# Reading an antibody interface on a YCII-related protein

The antibody Fv studied here covers a patch of helices and adjoining loop on a bacterial YCII-related domain-containing protein. This surface offers both nonpolar side chains and exposed backbone.

Target: MAQFIFTYHGGRKPESPEEGERMMQEWQHWAAGLGPALINPGNPVGITKVLTAEGPSDLPSPHPIMGFSILEAEDMDQALQLLGGCPHFQLGGTLEISEMMEMPS

Starting binder: VH: EVQLVQSGAEVKKPGESLKISCKGSGYDITDDNIGWVRQMPGKGLEWMGIINMFTGLTRYSPSFQGQVTISADKSITTAYLQWSSLKASDTAMYYCARHDGNVDPKLIGLWGQGTLVTVSS VL: DIVMTQTPLSSPVTLGQPASISCRSSQSLRGKTRVNRLSWLQQRPGQPPRLLIYEISNRASGVPDRFSGSGAGTDFTLKISRVEAEDVGVYYCMQEDRSSATFGGGTKVEIK

Predicted starting complex, target first:
Amino acid sequence: MAQFIFTYHGGRKPESPEEGERMMQEWQHWAAGLGPALINPGNPVGITKVLTAEGPSDLPSPHPIMGFSILEAEDMDQALQLLGGCPHFQLGGTLEISEMMEMPS
Amino acid sequence: EVQLVQSGAEVKKPGESLKISCKGSGYDITDDNIGWVRQMPGKGLEWMGIINMFTGLTRYSPSFQGQVTISADKSITTAYLQWSSLKASDTAMYYCARHDGNVDPKLIGLWGQGTLVTVSS
Amino acid sequence: DIVMTQTPLSSPVTLGQPASISCRSSQSLRGKTRVNRLSWLQQRPGQPPRLLIYEISNRASGVPDRFSGSGAGTDFTLKISRVEAEDVGVYYCMQEDRSSATFGGGTKVEIK
Repeated sequence: MAQFIFTYHGGRKPESPEEGERMMQEWQHWAAGLGPALINPGNPVGITKVLTAEGPSDLPSPHPIMGFSILEAEDMDQALQLLGGCPHFQLGGTLEISEMMEMPS
Repeated sequence: EVQLVQSGAEVKKPGESLKISCKGSGYDITDDNIGWVRQMPGKGLEWMGIINMFTGLTRYSPSFQGQVTISADKSITTAYLQWSSLKASDTAMYYCARHDGNVDPKLIGLWGQGTLVTVSS
Repeated sequence: DIVMTQTPLSSPVTLGQPASISCRSSQSLRGKTRVNRLSWLQQRPGQPPRLLIYEISNRASGVPDRFSGSGAGTDFTLKISRVEAEDVGVYYCMQEDRSSATFGGGTKVEIK
């Protein structure tokens, strides 16, 4: 088993408060189906800033995250199978999935 | 008919091992999360833990962590609750229940019939 | 863990009269990134639990319309508008998230 961080990107904003609530409920039902595999459901995130050695960048992040979650799965293939029905796709968004490496002891 | 079917009642002595089962009837539980619930005689419901049948991953209530083992056999689509050494205090009714994920009207609120476990000298 | 506190512990009711059962959670069942689900269960004598209400206010299939659920945040209520003989039993509130659940202590409804 390995752990995977996945980040939510892009997607349109819901067109109404009612659509926003519906999408949250769909996400909740989808996330519940992952059960104990969803280690950390994460949070939505706000504004993203880029910081360099010279200070804050004037250029925005090209792919700001909208939120994150943490999943446990056997491997990347299983992780991709588990995440394939994510409601974020209905808004035209995408997920980026990264395997979390263990820190050297 | 769609239901969860549990193994039959058990009468055991302290120190014996036991494994009880939960299997879907009329539907396949392979993609479901199955929870286990204890009800001691005359008492309320206590959540013990859950298993995702597809991944085999489990989560236990802190009160039951290390006290029981929840497992699955995907080849026969069956969830298990297991004790390595029973105590008299394990005497109770044990239920399996589907942990509702996707709201499917045919599958929401699905509980097994219960397995009575009696542990006495 | 989220603690669910149910009141009353016992509700003797005259046949045909209403009953009301309260459930309070130790923290809000609605957070920014998770929405815990609130359900009500009925356990008739000698039977397994049965789902009555899911997601606060939705009646499960086959549940009579005399059962209704309401609430938000930390306070939830199950009402039986007219108690019938078949309603005798113990009622539990339950909250669940993706990988855990907790139950209220139960409320015994009986005919006096």

The prefixes H: and L: mark the binder's heavy and light chains, and unprefixed residues belong to the target. Numbering is sequential along each chain. Each design edits the parent sequence, the best so far. All structures and outcomes are computed, and none is measured in a lab.

## Design 1: H:N52L and H:D100V

In CDR-H2, H:N52 hydrogen-bonds to the L34 backbone and rests on P36. In CDR-H3, H:D100 grazes A32. Is the binder worse than the parent sequence after H:N52L and H:D100V?

Prediction: Yes, it is expected to bind worse, and no reliable pose emerges. Leucine cannot make asparagine's side-chain hydrogen bond, a plausible cost, though either edit could be responsible.

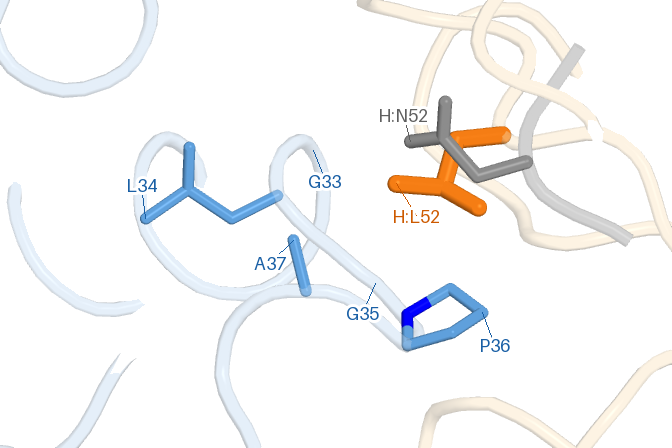
H:N52L near L34 and P36, with the old side chain gray, the new one orange and target residues blue. Each close-up shows one of several predicted models, with close polar atoms joined by dashes; the discussion ignores those that don't recur across predictions.

## Design 2: H:N33H and L:E55K

H:N33 in CDR-H1 hydrogen-bonds to the backbone of A32 and G33, and L:E55 in CDR-L2 to H29. How would H:N33H and L:E55K change engagement with the target?

Prediction: They weaken modelled engagement, leaving the binder's placement uncertain. The bulkier ring or the reversed charge may disrupt these bonds.

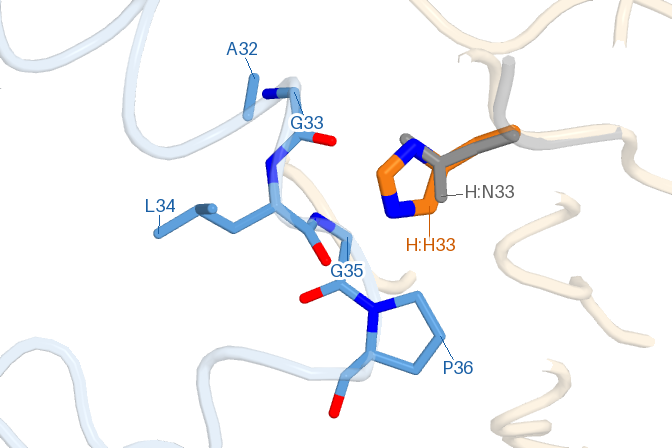
H:N33H near A32 and G33, overlaid on the parent's pose.

## Design 3: L:E55D

L:E55D shortens the side chain that bonds to H29 while keeping its charge. Is binding lower or higher?

Prediction: Lower, with no dependable model of the complex. Charge alone seems insufficient, and reaching H29 may take glutamate's length.

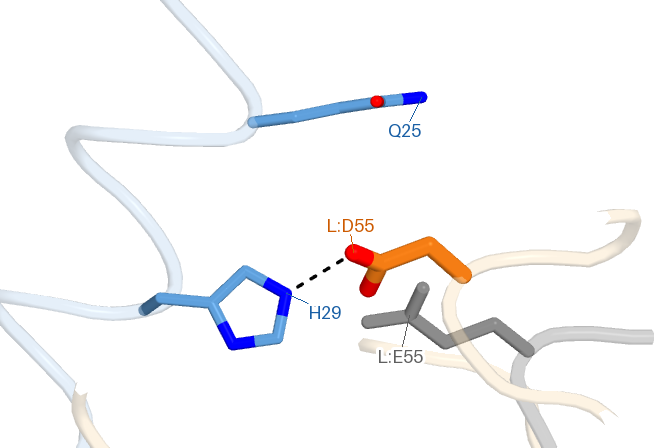
L:E55D with Q25 and H29.

## Design 4: H:N33V and H:N102E

H:N33 bonds to the A32 and G33 backbone, while H:N102 in CDR-H3 only brushes H29. Do H:N33V and H:N102E make a worse binder?

Prediction: Yes, computed binding is worse, and the pose is unresolved. Valine lacks asparagine's amide, which may explain the loss, but the added charge could also contribute.

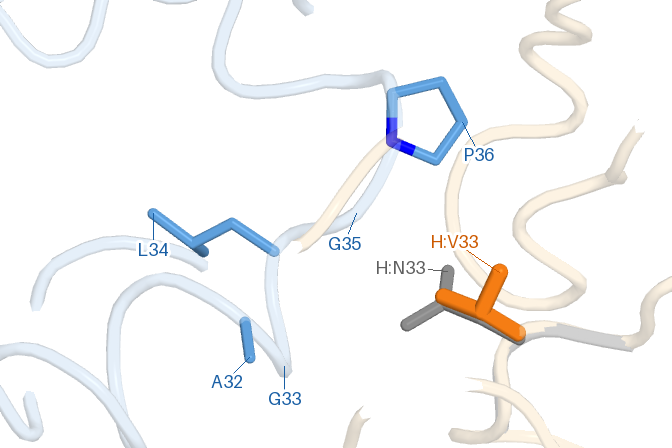
H:N33V beside A32 and G33, overlaid on the parent's pose.

## Design 5: H:T55V and H:V103Q

H:T55 in CDR-H2 lies against L82, and H:V103 in CDR-H3 against H29. How would H:T55V and H:V103Q alter engagement?

Prediction: They are expected to weaken it. The new contacts cannot be assigned reliably. Losing threonine's hydroxyl or placing a longer, polar side chain by H29 could each be the cause.

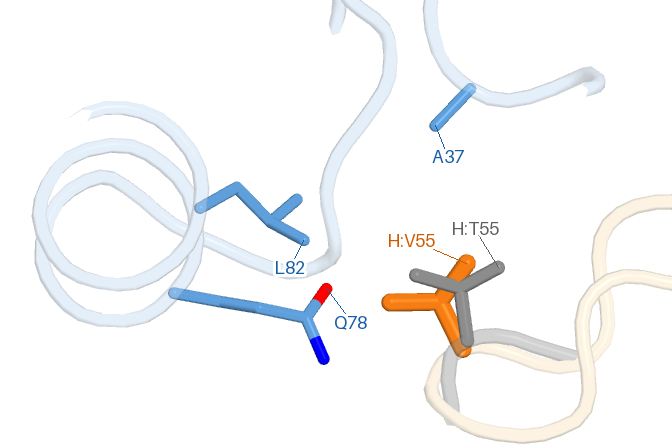
H:T55V near Q78 and L82, overlaid on the parent's pose.

## Design 6: L:K32W

L:K32 in CDR-L1 makes no lasting contact with the target. Is binding lower or higher after L:K32W?

Prediction: Higher in the model. The tryptophan packs against M24 and P44, probably burying nonpolar surface that lysine leaves unused. Elsewhere, the H:F54 backbone gains a hydrogen bond to Q78, and H:N33 loses its bond to A32. The edit joins the parent sequence.

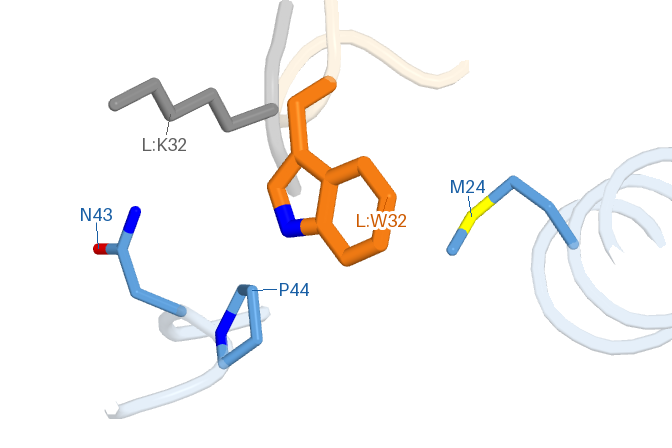
L:K32W with M24, N43 and P44.

## Design 7: H:T55M

H:T55 now touches both Q78 and L82. Is the binder worse after H:T55M?

Prediction: Yes, it is expected to bind far worse, and no trustworthy pose is found. Methionine may be too long for the space beside this helix.

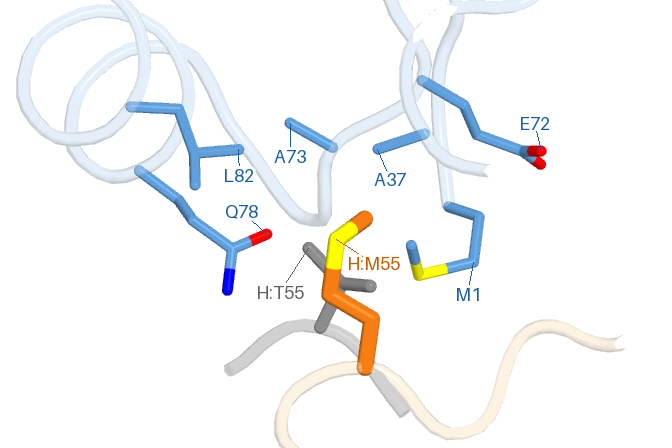
H:T55M near E72, Q78 and L82.

## Design 8: H:F54L and L:R98P

H:F54 in CDR-H2 covers Q78, Q81 and L82. L:R98 in CDR-L3 lies along A32, G35, L38 and P41 and hydrogen-bonds to the L38 and I39 backbone. What do H:F54L and L:R98P do to engagement?

Prediction: Computed engagement weakens. The leucine only skims L82, and the proline touches A31 and A32 without arginine's hydrogen bonds. H:N33 regains its A32 bond and L:W32 reaches W27 and P41, but these gains apparently fail to offset the losses at the edited positions.

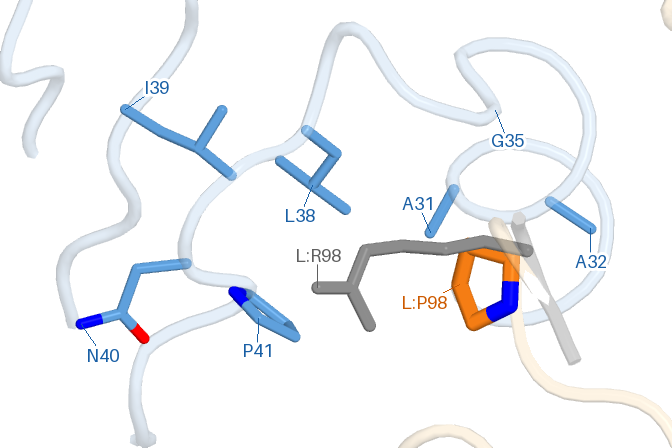
L:R98P with A31, A32, L38 and I39.

## Design 9: H:L57V and H:D100G

H:L57 in CDR-H2 contacts M1, P36, A37 and E72, whereas H:D100 hardly reaches A32. Is binding lower or higher after H:L57V and H:D100G?

Prediction: Modelled binding is higher. Valine keeps P36, A37 and E72 but gives up M1, glycine makes no stable contact, and H:N33 recovers its A32 bond. Smaller side chains may let the loops settle, though neither edit can be credited alone. Both carry forward.

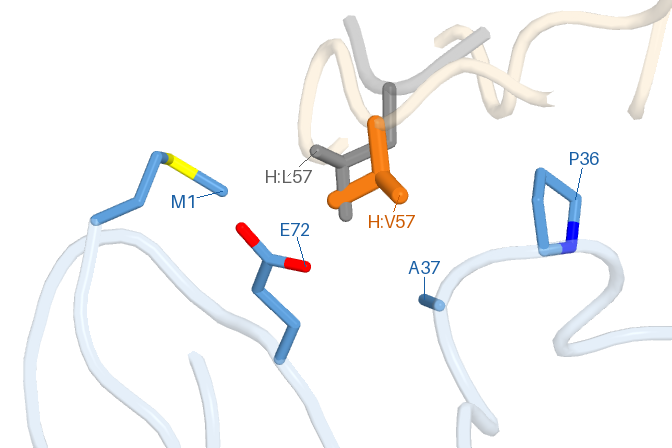
H:L57V with M1, P36, A37 and E72.

## Design 10: H:F54V and L:G31D

H:F54 sits on Q78, Q81 and L82, and the backbone of L:G31 in CDR-L1 hydrogen-bonds to Q28. Is the binder worse with H:F54V and L:G31D?

Prediction: No, it is expected to bind about the same. Valine retains Q78 and L82, including the backbone bond to Q78, while aspartate finds no steady partner. H:T55 loses its packing, and L:W32 its backbone bond to Q28. The contacts do not explain why these losses are tolerated. Neither edit is kept.

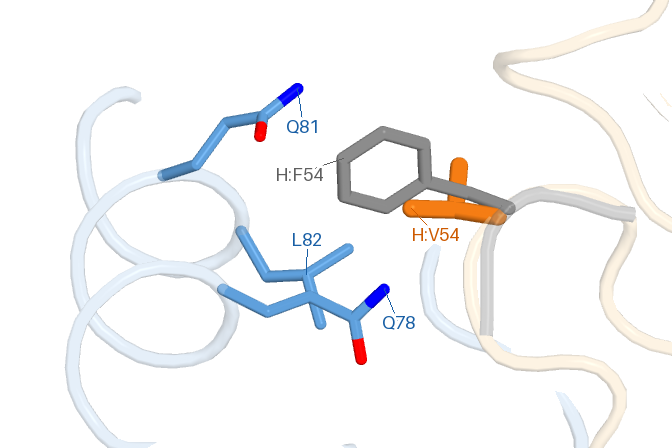
H:F54V with Q78, Q81 and L82.

## Design 11: L:T33L

L:T33 in CDR-L1 rests against P41. How would L:T33L change engagement?

Prediction: It greatly strengthens modelled engagement. Leucine keeps P41 and adds W27 and L38, likely filling a hydrophobic patch better than the small, polar threonine. H:N52 gains contact with A37, H:V103 with H29, and L:W32 with Y8, while L:G31, L:W32 and L:V35 let go of Q28. The edit enters the parent sequence.

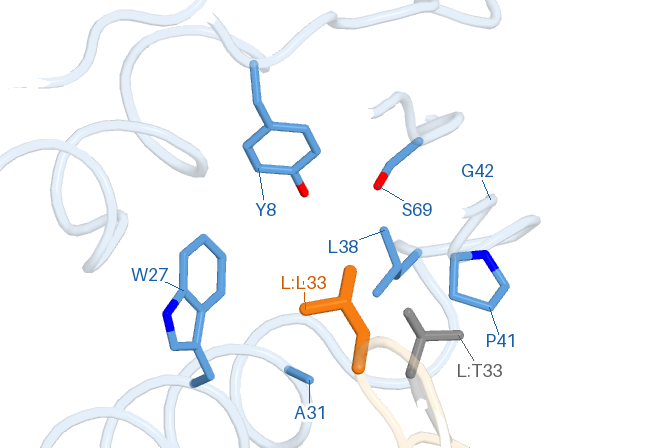
L:T33L with W27, L38 and P41.

## Design 12: H:N33L and L:R98F

H:N33 bonds to the A32 and G33 backbone. L:R98 lies along G35, L38 and P41, bonding to the L38 backbone. Is binding lower or higher after H:N33L and L:R98F?

Prediction: Far lower, with no convincing modelled pose. Neither new side chain can hydrogen-bond to the target backbone, a likely cost, although their effects cannot be separated.

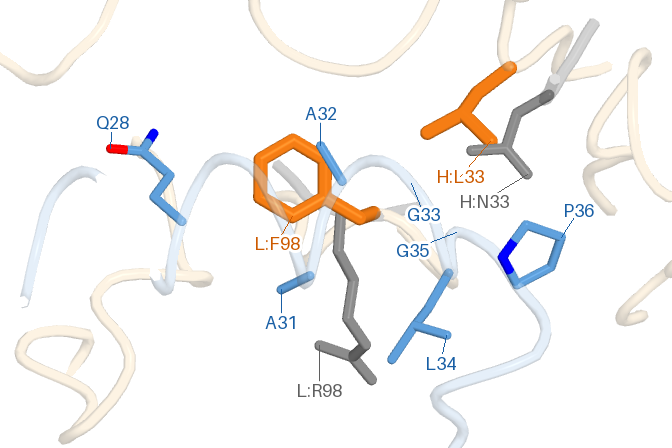
L:R98F and H:N33L near A32, G33 and G35.

## Design 13: H:I50L

H:I50 in CDR-H2 presses against P36. Does swapping it for its isomer, H:I50L, make a worse binder?

Prediction: Yes, computed binding is far worse. Leucine still touches P36, so the contacts do not explain the drop. Isoleucine's branching may matter for the local fit.

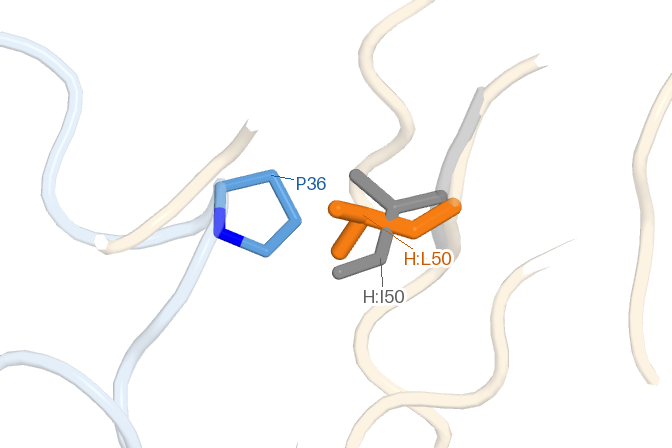
H:I50L beside P36.

## Design 14: L:V35Q

L:V35 in CDR-L1 now sits against A31 and A32. How would L:V35Q affect engagement?

Prediction: It is expected to weaken engagement sharply. Glutamine contacts Q28 instead, and H:N52 loses A37, although L:W32 gains packing with W27 and L:E55 with H29. The alanines probably suit a compact, nonpolar neighbor.

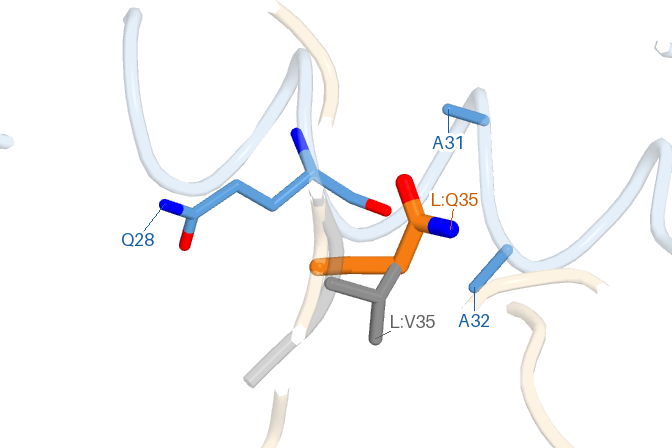
L:V35Q with Q28, A31 and A32.

## Design 15: H:T58V

H:T58 in CDR-H2 makes only glancing contact with P36. Is binding lower or higher after H:T58V?

Prediction: Neither, as modelled binding is essentially the same. The similarly shaped valine also just brushes P36, suggesting that the hydroxyl matters little. The parent sequence stays.

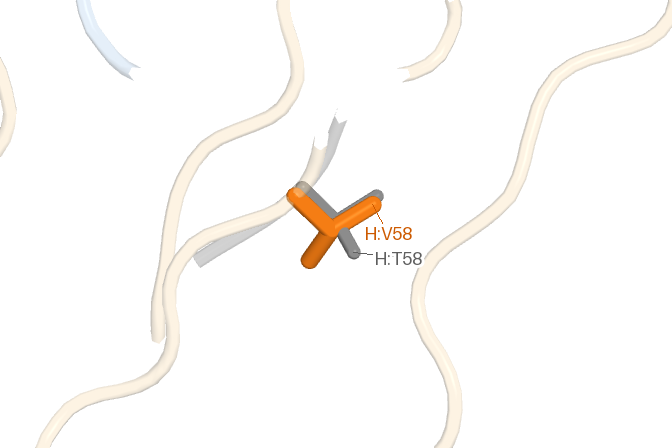
H:T58V, with no target residue close enough to draw.

## What this target wants from a binder

The best design carries L:K32W, H:L57V, H:D100G and L:T33L, and is predicted to bind far better than the start.

Best sequence: VH: EVQLVQSGAEVKKPGESLKISCKGSGYDITDDNIGWVRQMPGKGLEWMGIINMFTGVTRYSPSFQGQVTISADKSITTAYLQWSSLKASDTAMYYCARHGGNVDPKLIGLWGQGTLVTVSS VL: DIVMTQTPLSSPVTLGQPASISCRSSQSLRGWLRVNRLSWLQQRPGQPPRLLIYEISNRASGVPDRFSGSGAGTDFTLKISRVEAEDVGVYYCMQEDRSSATFGGGTKVEIK

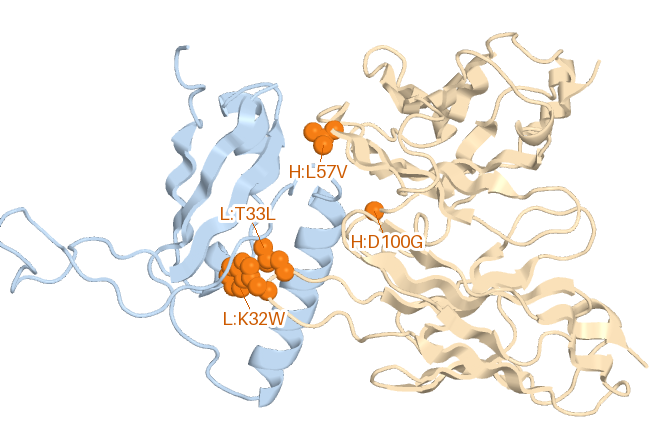
The whole final complex, with the target pale blue, the binder pale orange and side chains that differ from the start as orange spheres.

The predictions favor a hydrophobic CDR-L1: a large aromatic, L:W32, against Y8 and the P41–P44 loop, an aliphatic L:L33 against W27 and L38, and a compact L:V35 against A31 and A32. In CDR-H2, they favor β-branched side chains, with H:I50 and H:V57 on P36 and H:T55 by L82, although H:V57 is only assessed together with H:G100.

They also favor keeping polar partners: H:N33, H:N52 and L:R98 for the target backbone between A32 and L38, and L:E55 for H29. Support for those backbone partners comes only from paired edits.

The changes to avoid, as modelled, are removing those hydrogen bonds, shortening L:E55, lengthening H:T55, rebranching H:I50 or making L:V35 long and polar. Valine appears tolerated in place of H:T58 and, alongside L:G31D, in place of H:F54.